Target, a polyketide cyclase from Georgenia: MDVEIGISAPPSAVWNVLAHPTRWPPWTASMTSVEPLGQPELGPGARVRIRQPRLPALEWQVIAWQPGSSFTWAAKSGGVTTVATHTVLPAGADRSRLVLGVSQHGLLAPLVRAATGRLTRRYLEMEAAGHKAAAEAGPIA

Starting minibinder: MSRRRRARIRFLRRAYRRLMKVLKEVLGDEDEEVDEEEREEFEEDAIRALRMFREMARRILSQ

A model of the two together, with the target as the first chain:
């Protein structure tokens, strides 16, 4: 499942929003809190606890890190592994495209996907819109 | 024969418990702020997930 949004800001501004998840909750209505577990900076192997309404609190760990471009983190809960991708692509002068993806893996993943499908899409859309607003609030917007 | 069926039933019970826990979280309680259209969408997902579970049970127990 992917959500995509155009942003009137350069890729570096969008990346700066993505790379600091502890700052997300004020503009991300799908997230109640974001807490670093260990080092406060996001990077390879970084762990973050995120609380979201109507979902269990999850501990995410960065499993792929490409500064300025993308990162991927994963969380395990109840035998299901959820993988979330964050990709910034250039889209012309001072414009970007943000792609957020989620996939779920494990024996019970099909049931969990069916039960949470609309909620998950809604939260990705809220996250994308929040990151857009935050990135466009910068001086280059 | 009955051992294989008991193992399949145990799997289905575990899957059912997991599904019910997820649905309880997603649907929330009466005090949570969710508009009626959102609640209806979440309820449609719950029904679809329950139908999927029923079909899984049919396939597993028919063996």
């Amino acid at each position: 499942m992917d959500v995509e949004i155009g942003i009137s800001a350069p890729p570096s501004a969008v990346w700066n929003v993505l790379a600091h998840p502890t700052r997300w909750p004020p503009w991300t209505a799908s997230m109640t809190s974001v807490e670093p577990l260990g080092q406060p900076e996001l990077g390879p192997g970084a762990r973050v606890r995120i609380r979201q309404p109507r979902l269990p609190a999850l501990e995410w760990q960065v499993i792929a890190w490409q500064p300025g471009s993308s990162f991927t983190w994963a969380a395990k809960s109840g035998g299901v592994t959820t993988v979330a991708t964050h990709t910034v692509l250039p889209a012309g002068a001072d414009r970007s495209r943000l792609v957020l993806g989620v996939s779920q893996h494990g024996l019970l993943a099909p049931l969990v996907r069916a039960a949470t499908g609309r909620l998950t899409r809604r939260y990705l859309e809220m996250e994308a819109a929040g990151h857009k607003a935050a990135a466009e609030a910068g001086p280059i917007a | 024969m009955s051992r294989r069926r008991r193992a399949r039933i145990r799997f289905l019970r575990r899957a059912y418990r997991r599904l019910m826990k997820v649905l309880k979280e997603v649907l929330g309680d009466e005090d949570e702020e969710v508009d009626e259209e959102e609640r209806e969408e979440f309820e449609e997902d719950a029904i679809r997930a329950l139908r999927m579970f029923r079909e899984m049970a049919r396939r597993i127990l028919s063996q």

All structures and binding effects described here are computed predictions, and none has been measured.

## Mutant 1

Arg18, in the binder's first helix, hydrogen-bonds to the backbone of target Ser77 and rests against that residue, Gly78 and Leu108. Ser62, in the second helix, has no steady contact. What does R18P/S62A do?

Prediction: Computed binding is essentially unchanged, so the start remains the working design. Pro18 touches only target Gly78, while binder Glu25 picks up target Leu55 and Pro56. The arginine's hydrogen bond appears dispensable, even when a helix-straining proline replaces it.

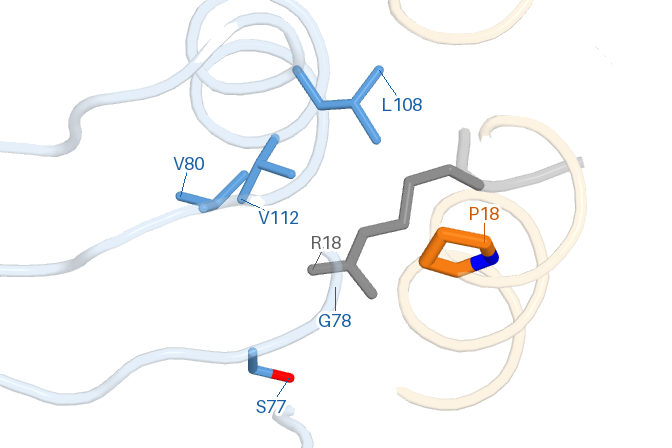
R18P near target Ser77, Gly78 and Leu108, with the old side chain gray, the new one orange and the target's residues blue. Each close-up shows one of several predicted models, with close polar atoms joined by dashes; a bond that most other predictions lack is treated as absent in the text.

## Mutant 2

Binder Phe42, in the second helix, packs against target Leu119. Glu25, in the first, grazes target Arg54, and the loop residue Glu30 has no regular partner. How does E25Q/E30D/F42E compare?

Prediction: Computed binding holds level, and the working design stays. Gln25 meets target Pro56, and Glu42 forms a salt bridge with target Arg54 as binder Glu32 loses its own. One charge pair may simply substitute for another.

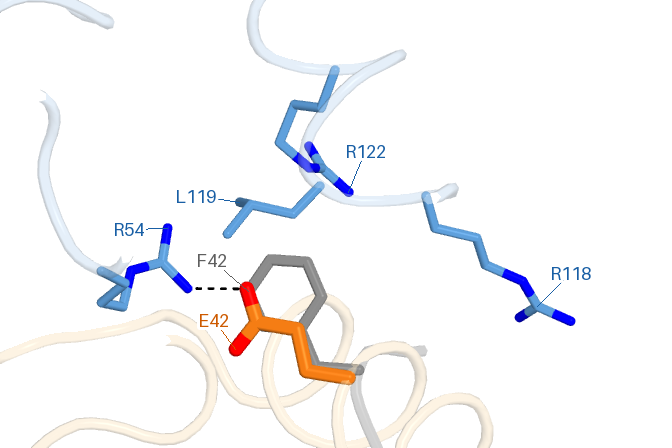
F42E with target Arg54, Arg118, Leu119 and Arg122.

## Mutant 3

Late in the binder's first helix, Val26 and Leu27 both hydrogen-bond to target Arg54 through their backbones, and Val26 also touches target Leu119. What follows from V26A/L27F?

Prediction: Computed binding goes down, and the mutant is set aside. Ala26 keeps its hydrogen bond but does not reach Leu119, while Phe27 only brushes Arg54. Too little side chain at 26 or too much at 27 could be responsible.

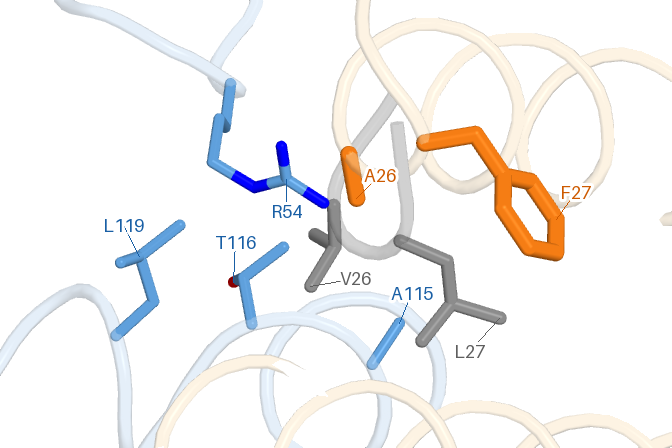
V26A/L27F with target Arg54, Ala115, Thr116 and Leu119.

## Mutant 4

Binder Val26 still engages target Arg54 and Leu119, while Asp29 sits in the loop without a lasting contact. What about V26L/D29N?

Prediction: Computed binding goes up, and this becomes the working design. Leu26 adds a backbone-to-backbone hydrogen bond with target Arg54, binder Glu25 settles against target Leu55 and Pro56, and Asn29 stays free. Leucine suits a helix better than valine and may seat this end well. The same new contacts arose in mutant 1 without benefit, however, so they are an incomplete explanation.

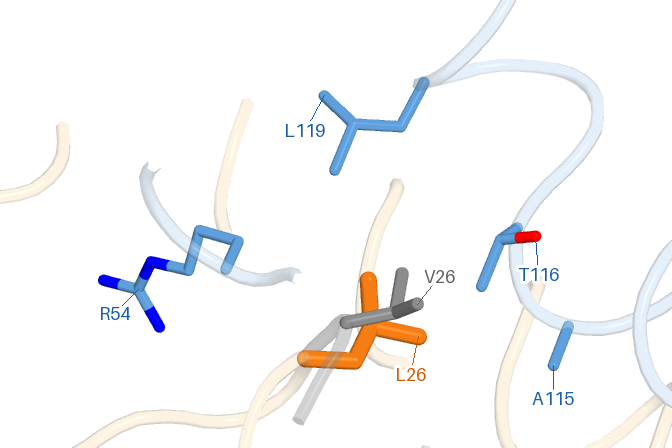
V26L with target Arg54, Ala115, Thr116 and Leu119.

## Mutant 5

Binder Phe11, in the first helix, covers target Leu107 and Leu108. Glu41, in the second, lies against target Arg118 and pairs with Arg122. Where does F11H/E41Q lead?

Prediction: Down goes computed binding, and neither change is kept. His11 touches only Leu107, and Gln41 stays beside Arg118 without the salt bridge. A more polar ring against leucines and a missing charge among arginines are both plausible costs.

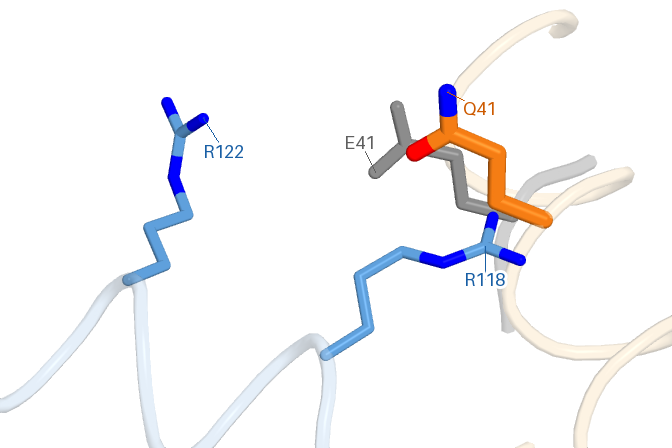
E41Q with target Arg118 and Arg122.

## Mutant 6

In the binder's first helix, Leu19 contacts target Leu111, and Leu27 now barely reaches target Arg54. What is the effect of L19F/L27I?

Prediction: The pair sends computed binding down and is dropped. Phe19 still meets Leu111, Ile27 has no steady contact, and binder Phe11 leaves target Leu108. The larger ring may disturb nearby packing, or branched isoleucine may fit the helix end poorly.

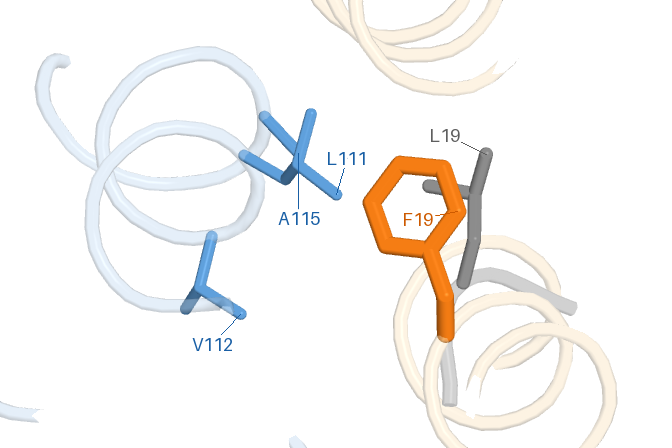
L19F with target Leu111, Val112 and Ala115.

## Mutant 7

Binder Val22, in the first helix, lightly touches target Pro56, Ala115 and Thr116. Leu26 bonds through its backbone to target Arg54. How does V22F/L26E fare?

Prediction: Computed binding goes down sharply, and the working design stands. The mutant cannot be placed reliably on the target, so there are no new contacts to read. Phenylalanine may overfill a narrow space, and glutamate may bring charge too close to a hydrophobic surface.

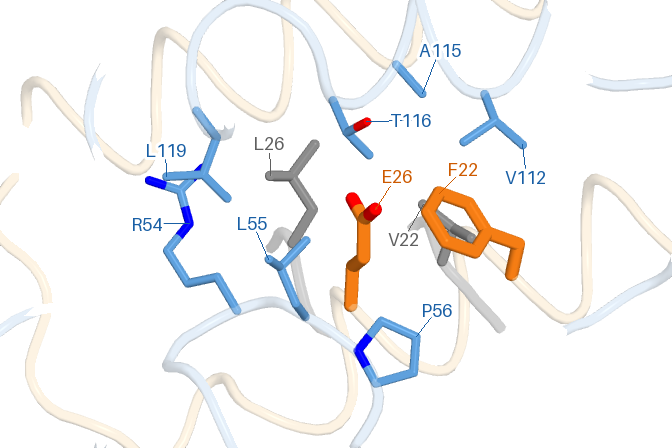
V22F/L26E with target Arg54, Leu55, Pro56, Ala115, Thr116 and Leu119.

## Mutant 8

Binder Leu27 skims target Arg54, while Glu41 contacts target Arg118 and Arg122. What happens with L27F/E41A?

Prediction: Computed binding goes down, so both changes are discarded. Phe27 finds no stable partner. Ala41 still touches Arg118, but target Arg122 loses its salt bridges to both position 41 and binder Glu38. Weaker charge pairing is a likely contributor, though Phe27 also featured in the decline of mutant 3.

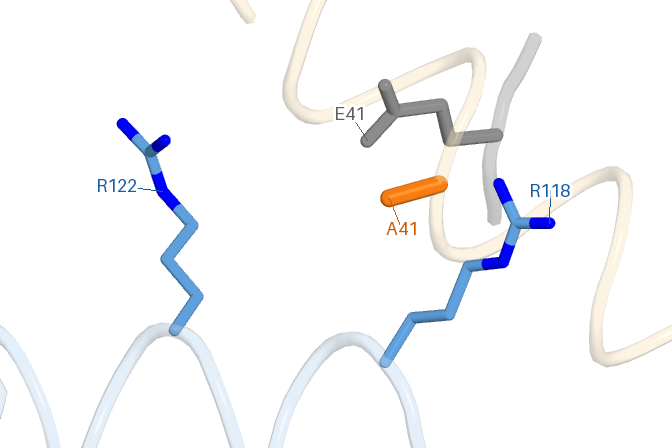
E41A with target Arg118 and Arg122.

## Mutant 9

Binder Leu26 hydrogen-bonds to target Arg54, which Leu27 and the loop's Glu32 only graze. What comes of L26V/L27Y/E32D?

Prediction: Computed binding goes down by a wide margin, leaving the working design in place. Val26 loses the backbone-to-backbone bond, Tyr27 bonds to the backbone of target Ala115, and Asp32 has no steady contact. Binder Glu25 also leaves target Leu55. Undoing Leu26 may explain part of the drop, and the tyrosine may shift the helix end.

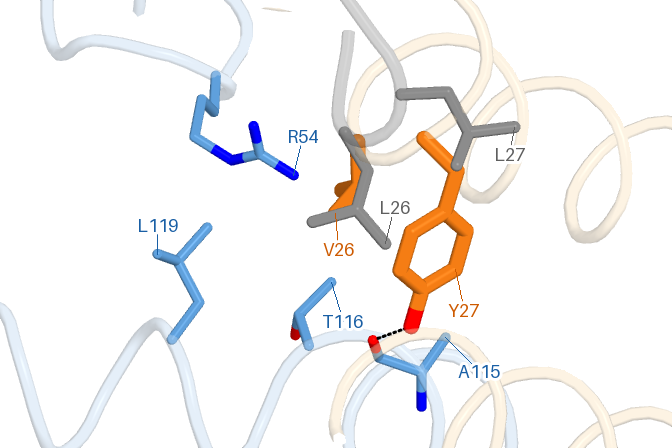
L26V/L27Y with target Arg54, Ala115, Thr116 and Leu119.

## Mutant 10

Along the binder's first helix, Arg18 rests on target Gly78 and Leu108, and Glu25 on target Leu55 and Pro56. What does R18D/E25S bring?

Prediction: Computed binding goes up, making this the new working design. Asp18 only brushes target Gly78, Gly79 and Leu108, while Ser25 keeps both of its partners. Added contacts do not explain the gain. Removing a positive charge may suit this arginine-rich site, or serine may sit more easily than glutamate against nonpolar residues.

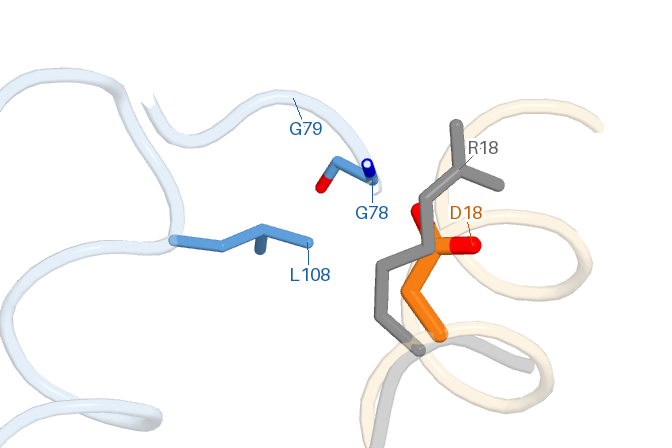
R18D with target Gly78, Gly79 and Leu108.

## Mutant 11

Ala15, in the binder's first helix, touches target Leu108. In the binder's loop, Gly28 just reaches target Arg54 and Val34 packs against it. What is expected of A15L/G28R/V34L?

Prediction: With these changes computed binding goes up, and all three enter the working design. Leu15 spans target Leu107 and Leu108, Arg28 bonds through its backbone to Arg54, and Leu34 keeps the packing there. Binder Glu41 also gains a salt bridge with target Arg118. Fuller coverage of the leucines is an appealing reason, but no change is tested alone.

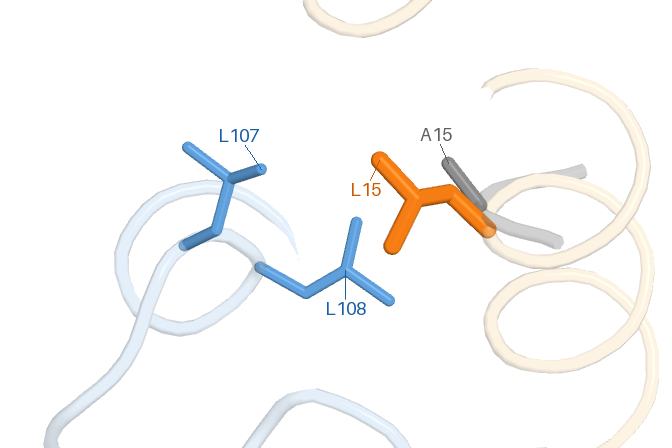
A15L with target Leu107 and Leu108.

## Mutant 12

Binder Leu23, in the first helix, grazes target Ala115. Leu34 lies on target Arg54, and Phe53, in the second helix, on target Leu111. How does L23F/L34K/F53M turn out?

Prediction: Computed binding goes down steeply, and nothing is carried forward. Phe23 presses on Ala115 and Met53 retains Leu111, but Lys34 loses Arg54, and binder Leu15 slips off target Leu107. Lysine may be repelled by the arginine, while the other changes could upset packing between the binder's helices.

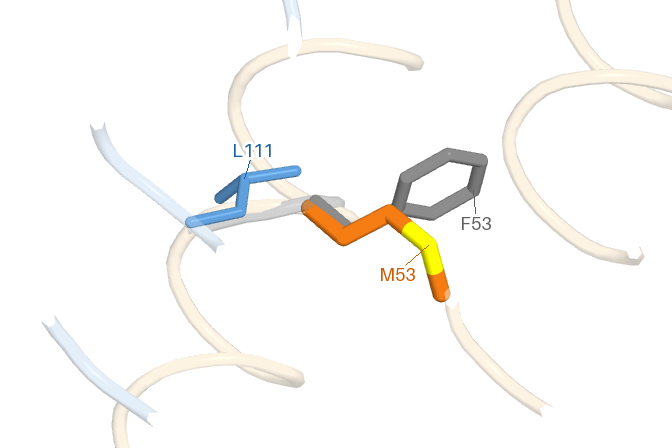
F53M with target Leu111.

## Mutant 13

Binder Asp45, in the second helix, touches target Ala115 and forms a salt bridge with Arg118. Met1, at the chain's start, has no steady contact. What results from M1P/D45N?

Prediction: Computed binding barely moves, and the working design is retained. Pro1 stays free, and Asn45 keeps Ala115 but gives up the salt bridge. Binder Glu41 also pairs with Arg118, which may make this charge redundant.

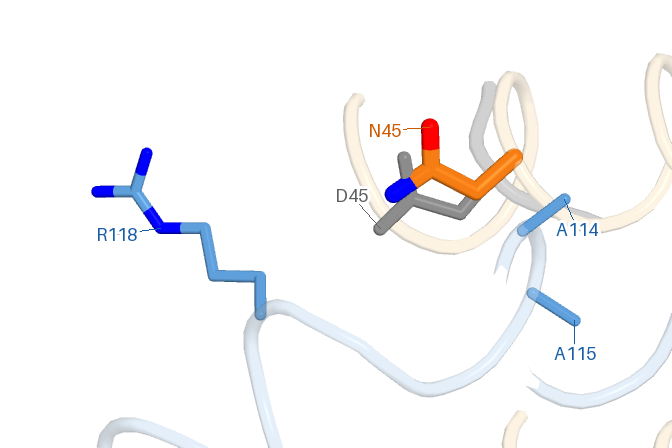
D45N with target Ala114, Ala115 and Arg118.

## Mutant 14

Binder Phe42 now lies across target Arg118 and Leu119, while Met1 has no partner. What does M1P/F42A do?

Prediction: There is no clear shift in computed binding, so the mutant is not adopted. Pro1 again has no steady contact, and Ala42 merely grazes target Arg54. Together with mutant 2, this suggests the ring contributes less than its contacts imply.

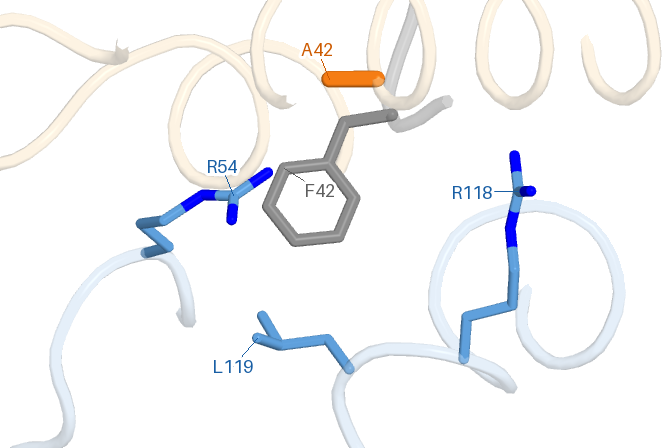
F42A with target Arg54, Arg118 and Leu119.

## Mutant 15

Binder Leu19 touches target Leu111, and Glu41 pairs with target Arg118. Arg48, in the second helix, rests on target Ala114 and hydrogen-bonds to its backbone. How does L19M/E41D/R48E compare?

Prediction: Computed binding goes down, and the changes are left behind. Met19 and Asp41 preserve the old contacts, but Glu48 hardly touches Ala114. Losing the hydrogen bond is the most visible cost, since glutamate cannot donate to a backbone carbonyl, though the other changes may fit less well too.

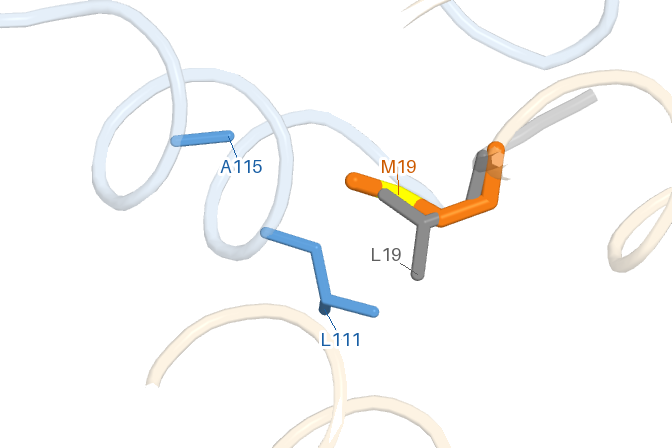
L19M with target Leu111 and Ala115.

## Mutant 16

Binder Glu38, early in the second helix, forms a salt bridge with target Arg122, and the loop's Glu30 skims target Arg54. What follows from E30W/E38Y?

Prediction: Computed binding goes down a long way, and the working design holds. Trp30 still only skims Arg54, and Tyr38 lies against Arg122 with no charge pairing. The binder's first helix also loses contacts with target Leu55, Pro56 and Leu107. Trading acids for bulky rings probably weakens attraction to the arginines and may shift the whole binder.

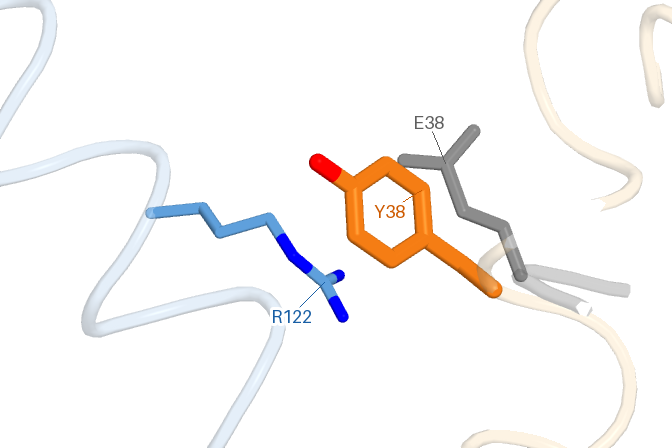
E38Y with target Arg122.

## What the target wants

The best design is mutant 11, which carries A15L/R18D/E25S/V26L/G28R/D29N/V34L and has far higher computed binding than the start.

Its sequence: MSRRRRARIRFLRRLYRDLMKVLKSLLRNEDEELDEEEREEFEEDAIRALRMFREMARRILSQ

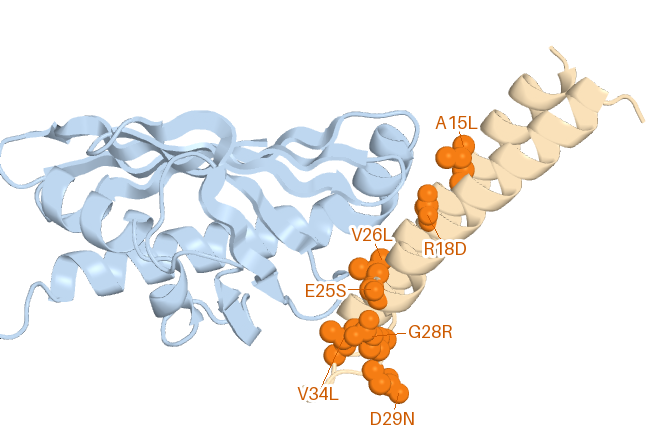
The whole final complex, with the target pale blue, the binder pale orange and side chains that differ from the start as orange spheres.

The predictions favor hydrophobic cover for the target's Leu107, Leu108 and Leu111, supplied by binder Phe11, Leu15, Leu19, Met52, Phe53 and Met56. Around target Arg54, Leu55 and Pro56, they favor a small serine at binder position 25, leucines at 26 and 34, and backbone hydrogen bonds from 26 and 28. Binder Glu38 and Glu41 complement target Arg122 and Arg118, and Arg48 bonds to the backbone of target Ala114. Binder position 18 does not need its arginine, and the ring at 42 and the charge at 45 appear optional.

The predictions argue against aromatic rings at binder positions 19, 22, 23, 27 and 30, glutamate at 26 or 48, lysine at 34, and replacing Glu38 or Glu41. Because every mutant combines changes, these preferences are inferences from groups of changes, and each single position remains uncertain.